Researcher: The target is an HTH-type transcriptional regulator: MIDKDIFRKRFDKAIAESGLSQREIARRLGVSPSTITGWLHGRTNVATDQITQISEVLHKDPAWFFTSDSKNDDVIKKLSDNQLTLAMSVDPDITDEQLQQAINYVRFMKEQEDRKNDTNGKN

The starting antibody Fv is: VH: QVQLVESGGGVVQPGRSLRLSCAASGFSIRNNEMHWVRQAPGKGLEWVAIIGRGANEKYYADSVKGRFTISRDNSKNTLHLQMNSLRAEDTAIYYCAREAQIDGTDLDTDAMDVWGQGTTVTVSS VL: QSVLTQPPSVSEAPRQRVTISCSGSSSNIGNSDVNWYQQFPGKAPKLLIYYNNQRPSGVSDRFSGSKSGTSASLAISGLQSEDEAYYYCAADDSITGTIVFGGGTKLTVL

Predicted structure:
């Protein structure tokens, strides 16, 4: 589960930078303004395909919504659907160090898959 | 006490104009999205228009688009509806309403939590 | 006529439970939250339920709301004569960017 506070803060920032109102963003996304409130207030989760649409409306790369460091905004790159799914599955209370460990583990798992998939389900 | 009071209704001929006003007290309208909703005699509620917190964010029902203009004056704490080219089907009680926010936030709900008592507009030959 | 479909009237005996249905489509109820309003004759509407099932301060817990798919329901338990009113559902329409209402339901307490 993605840390809703990280996404919420980035979403708030993107809305402010866009100059668009919550209602205008809702119209462009094909959702109600109350849906956006639910995302910002944490009542509901944003689906992966909605993040792509939000990114297009707010002129951000999807990865931009999952970084807590504004000085890295310029290096955010496009994410595949699998990368977005992984990012959204991470615990909301994760620290930066725990996030980096999770990233390293995912890289390790990919390397092991490339070497014939002989470990499974162990961290 | 939070209150909305509409004024400016009356009897007019088709093709004429009216300007409705809605005076707010007990809260500042600058912090809320504001609506107009109408009710024809013996009929249900029909949403008419919304103005966002920025005065340039205005949306209208198709039945009034191009004829009605919603506006606000935050310094006077008033909401307005300019109704041009009035038609018989515009005959209704017109309510102003405040959109509710989540407590302690500026997040909108699409729900109207405070309503005025309405002002009557009659368009007849 | 109205975009959201409600029964024109419902009735039930005092202290019983009644439900009022509200049927819409994927562009409104299916894609937004449902609000309910109570209106007594000659009076302005009053917000009764928002976000499908939330009650504003001052609204009795005898009123409850629910939503499933493209339909919503208002339930009123422990009916009292003071509940006789018109009840309207409302939702945002994501295609038109407008708010749509049901036609209203007259509740009679027998």

Where do they meet?

Modeller: On helical target residues including R23, R27, P33, S34, T37 and H41, and the G30–S32 loop. H: and L: mark the antibody's heavy and light chains, each numbered sequentially; target residues have no prefix. Initially, H:E33, H:E99 and H:D110 form salt bridges with R23. Every structure and binding effect here is computed, not measured.

Researcher: What does H:I50V+L:S32R+L:G97D do to predicted affinity?

Modeller: It falls steeply, and no reliable pose emerges. H:I50 originally rests against R23, while L:S32 and L:G97 graze S32 and R27. Lost packing or poorly accommodated charges could be responsible, but the swaps cannot be separated.

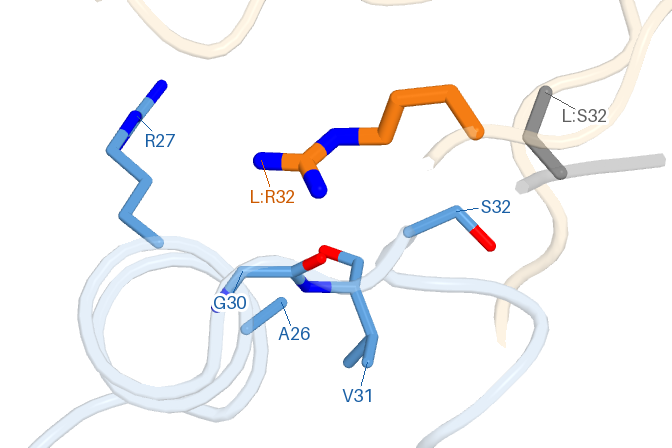
L:S32R near G30, V31 and S32, with the old side chain gray, the new one orange and target residues blue. Each close-up shows one of several predicted models, with close polar atoms joined by dashes; only those that persist from model to model count as bonds in the text.

Researcher: Does L:D92Y improve complementarity?

Modeller: Yes, predicted binding improves. Aspartate in this CDR-L3 position touches only S32; tyrosine spreads across V31, S32 and P33, probably because a broad ring suits that partly nonpolar surface. H:D108 also gains a salt bridge with R23, though L:S94 loses its packing against V31. This becomes the baseline.

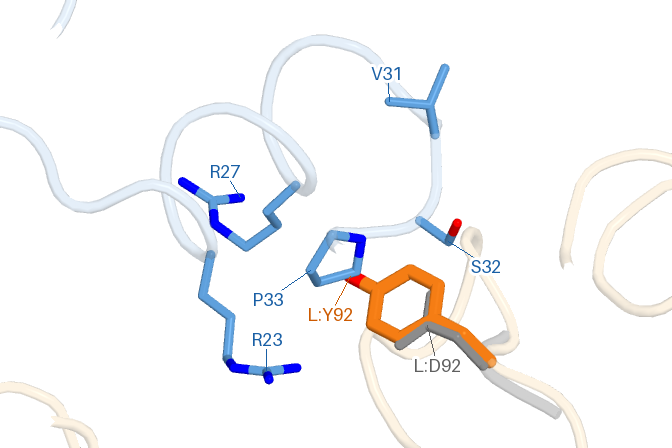
L:D92Y beside V31, S32 and P33.

Researcher: With L:Y92E, is binding tightened or loosened?

Modeller: Loosened, the predictions suggest. Glutamate forms a salt bridge with R23 but gives up V31 and P33, while H:D108 loses its own bridge to R23. Both acids trail tyrosine here, so coverage seems worth more than charge.

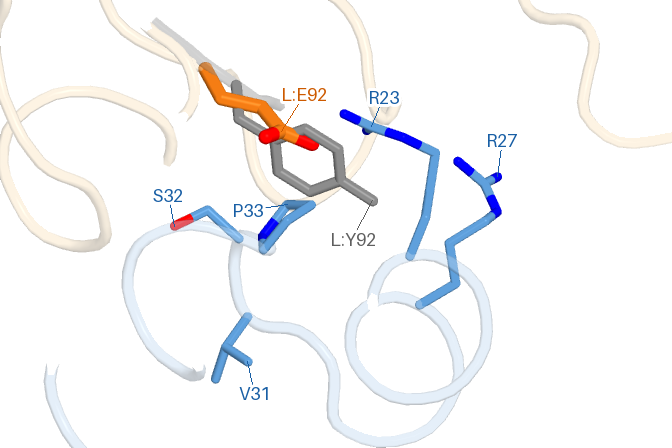
L:Y92E with R23, V31, S32 and P33.

Researcher: How does the L:S32D mutant compare with the baseline?

Modeller: It falls short in predicted affinity. Serine only brushes the target, whereas aspartate hydrogen-bonds to S32 and S34, although L:S94 slips off G30. Those bonds may not repay the cost of stripping water from a carboxylate next to the acidic L:D33.

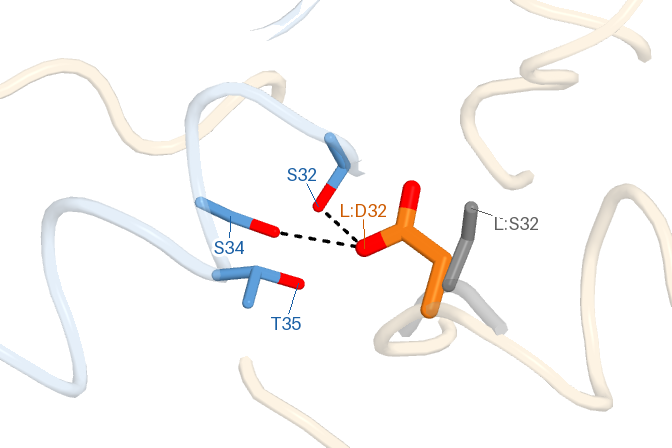
L:S32D near S32, S34 and T35.

Researcher: Describe the change in predicted affinity from L:G97F.

Modeller: It rises. Glycine makes no lasting contact, while phenylalanine extends from CDR-L3 to lie against R27. Arginine's long side chain and flat charged tip make good partners for an aromatic ring, which plausibly explains the gain. The swap joins the baseline.

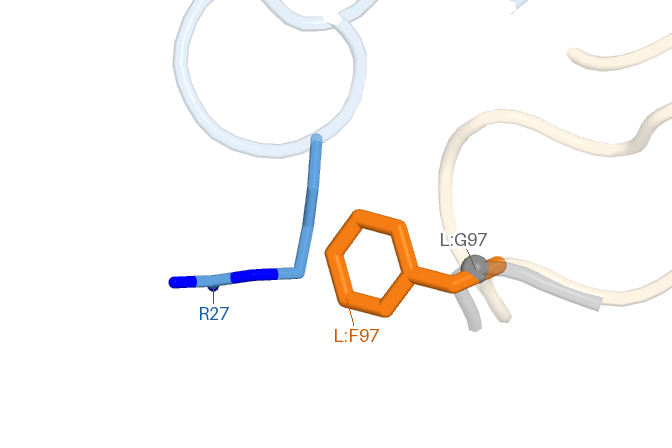
L:G97F beside R27.

Researcher: Does L:N31K improve the fit?

Modeller: No, predicted binding is essentially unchanged. Asparagine and lysine both hydrogen-bond from CDR-L1 to the backbone of G30, so the added length and charge apparently buy nothing. The baseline keeps asparagine.

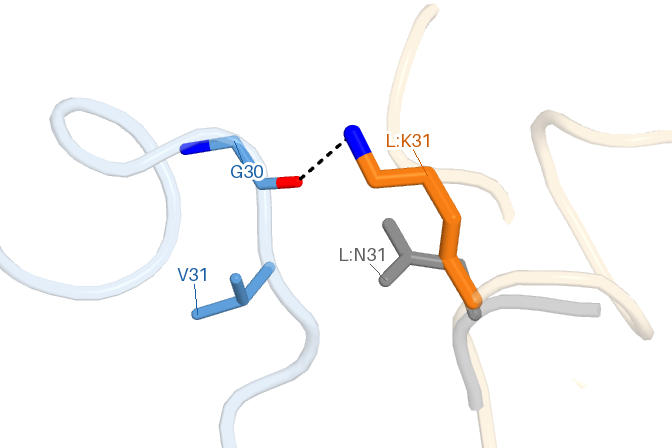
L:N31K near G30 and V31.

Researcher: Does H:R30S+H:T105S+L:Q54E tighten or loosen binding?

Modeller: Seemingly neither, as modelled. H:T105 skims H41, and serine loses even that. The other positions make no sustained contact before or after. None is kept.

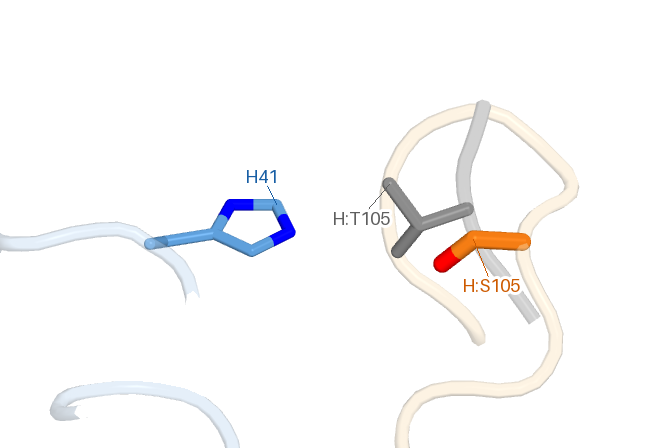
H:T105S near H41.

Researcher: How does H:R30S alone compare?

Modeller: It closely matches the baseline's predicted affinity. Neither arginine nor serine at this CDR-H1 position engages the target, so the charge looks dispensable. The baseline stands.

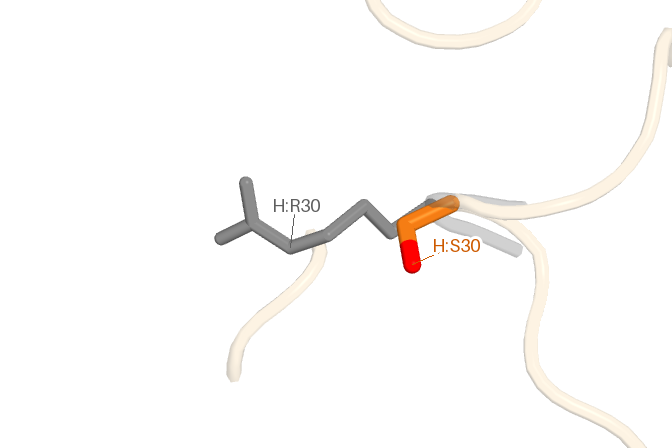
H:R30S, with no target residue close enough to draw.

Researcher: What happens to predicted affinity with H:D108S?

Modeller: It holds steady. This CDR-H3 aspartate bridges to R23 and nestles against Q22 and P33. Serine surrenders those contacts, and H:L107 loses H41, but the backbone hydrogen bond to T37 survives and new ones form with Q22. These may compensate, and the salt bridge appears optional. Aspartate stays.

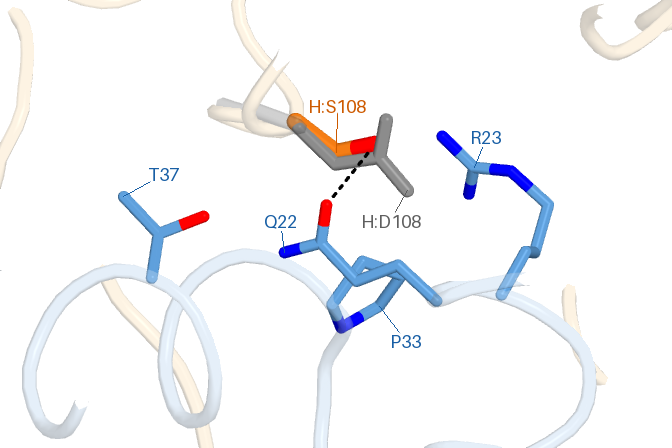
H:D108S among Q22, R23, P33 and T37.

Researcher: Does H:T105S+H:T109S+L:N31K+L:S94V make a better interface?

Modeller: Yes, binding is predicted to improve, and all four swaps enter the baseline. L:S94 only grazes G30 and V31, whereas valine sits snugly against both. L:K31 loses the hydrogen bond asparagine makes to G30, the heavy-chain serines remain marginal at H41 and S34, and H:D108 gains a backbone bond to Q22. Valine's nonpolar packing is a plausible cause, but this mutant does not isolate it.

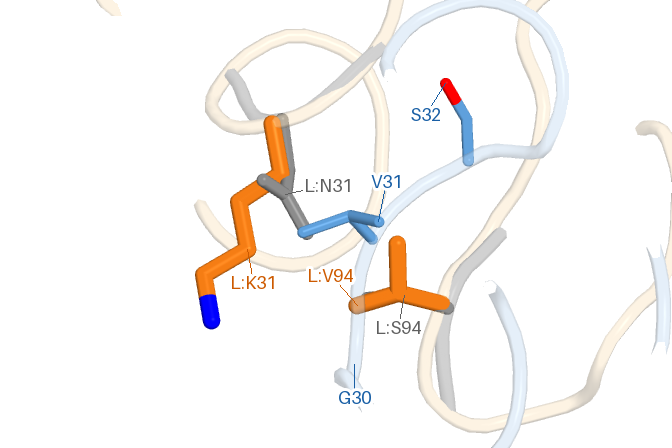
L:N31K and L:S94V beside G30, V31 and S32.

Researcher: Is binding tighter or looser with H:I102P?

Modeller: Apparently neither, in the prediction. H:I102 touches T37 and H41 in the starting design but has no persistent contact by now, and neither does proline. Neighbouring H:D103 picks up a hydrogen bond to H41 without evident benefit. Isoleucine stays.

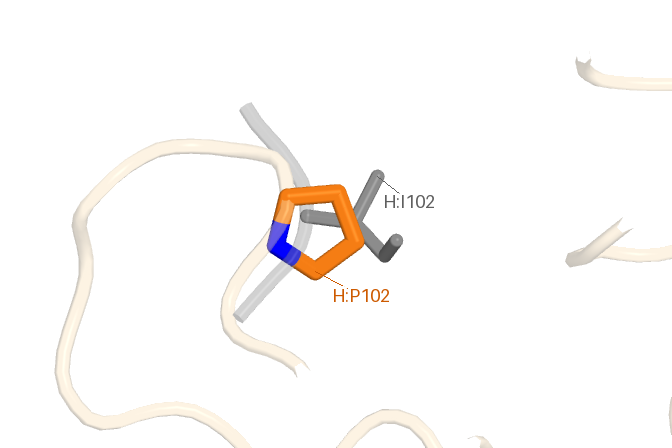
H:I102P, with no target residue within drawing range.

Researcher: How does L:V94Q measure up?

Modeller: Its predicted affinity falls far below the baseline. Glutamine keeps contact with G30 but loses valine's contact with V31. A long polar side chain probably suits this spot poorly compared with a compact nonpolar one, though the lost contact alone hardly explains so large a drop.

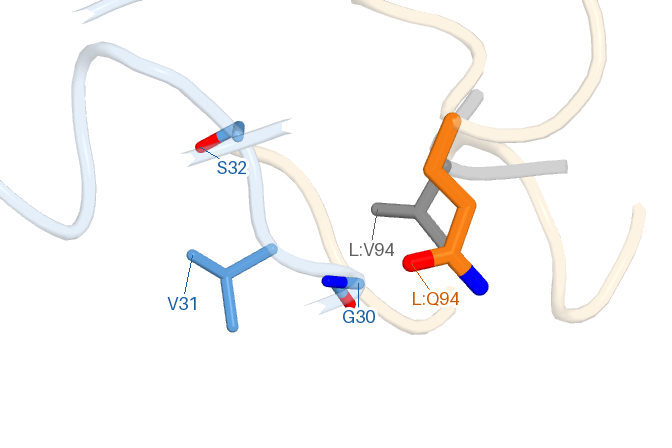
L:V94Q near G30, V31 and S32.

Researcher: Describe the effect of L:Q54E+L:I95S+L:T98S.

Modeller: Predicted affinity stays about level. None of these positions holds onto the target with either side chain, even though L:I95 and L:T98 adjoin residues that do. The baseline is unchanged.

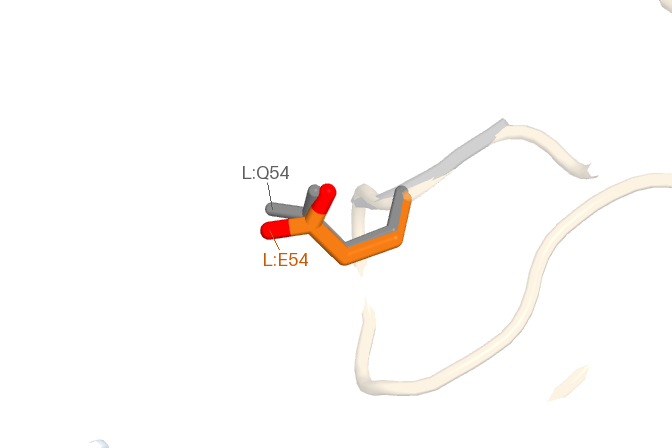
L:Q54E, with the old binder laid onto the new pose and no target residue near enough to draw.

Researcher: Does H:I29F+H:A55G+H:D108E improve complementarity?

Modeller: Yes, modelled binding improves, and all three swaps are carried forward. H:E108 retains the backbone bonds to Q22 and T37 and the packing against Q22 and P33, but drops the R23 salt bridge. H:E33 settles against R23, and H:D110 trades contact with P33 for a hydrogen bond to S32. The other swaps lie off the interface and might influence loop shape, so no single swap earns the credit.

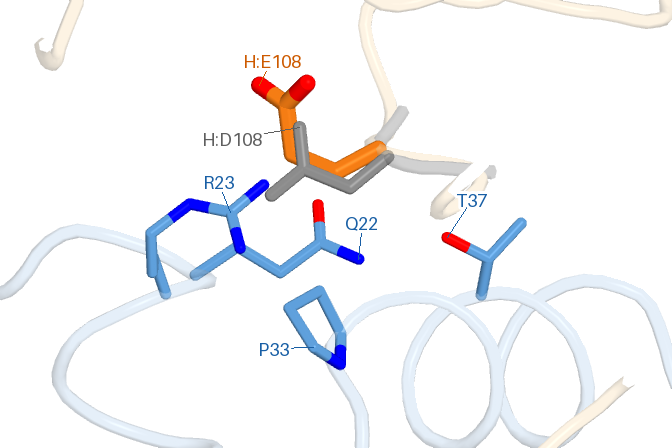
H:D108E among Q22, R23, P33 and T37.

Researcher: With H:D110Y, does binding tighten or loosen?

Modeller: It is predicted to loosen greatly. In CDR-H3, aspartate hydrogen-bonds to S32 and to both the side chain and backbone of S34. The tyrosine mutant has no dependable pose, so its contacts are unknown. A bulky ring probably cannot replace a small carboxylate in this close polar network.

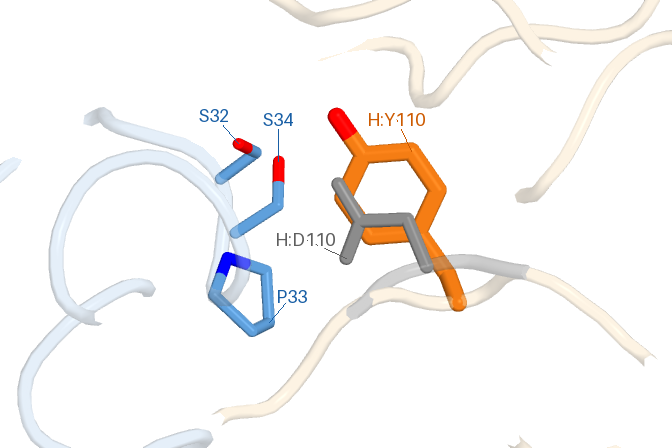
H:D110Y laid onto the earlier design's pose, beside S32, P33 and S34.

Researcher: Which design is best overall?

Modeller: The one combining H:I29F+H:A55G+H:T105S+H:D108E+H:T109S with L:N31K+L:D92Y+L:S94V+L:G97F. It has a confidently modelled interface and far better predicted binding than the start.

Its sequence is: VH: QVQLVESGGGVVQPGRSLRLSCAASGFSFRNNEMHWVRQAPGKGLEWVAIIGRGGNEKYYADSVKGRFTISRDNSKNTLHLQMNSLRAEDTAIYYCAREAQIDGSDLESDAMDVWGQGTTVTVSS VL: QSVLTQPPSVSEAPRQRVTISCSGSSSNIGKSDVNWYQQFPGKAPKLLIYYNNQRPSGVSDRFSGSKSGTSASLAISGLQSEDEAYYYCAAYDVITFTIVFGGGTKLTVL

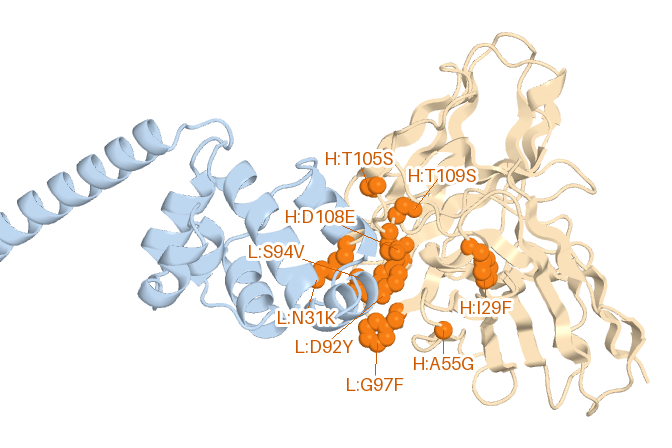
The final complex, with the target pale blue, the binder pale orange and side chains that differ from the start as orange spheres.

Researcher: What does this target want from a binder?

Modeller: The predictions favor a polar core flanked by close packing. H:E33 and H:E99 supply acids for R23, with H:I50 and H:Y59 lying against it, while H:L107 covers T37, L40 and H41. A small acid at H:D110 bonds to S32 and S34, and L:D33 also engages S34. H:E108 bonds through its backbone, which may explain why that position tolerates different side chains.

On the light chain, the predictions favor aromatics at L:Y92, over S32 and P33, and at L:F97, against R27, plus a compact nonpolar residue at L:V94, against G30 and V31. They argue against acids at L:Y92 or L:S32, a long polar side chain at L:V94 and a bulky ring at H:D110. An extra salt bridge or hydrogen bond is not enough by itself to raise predicted affinity.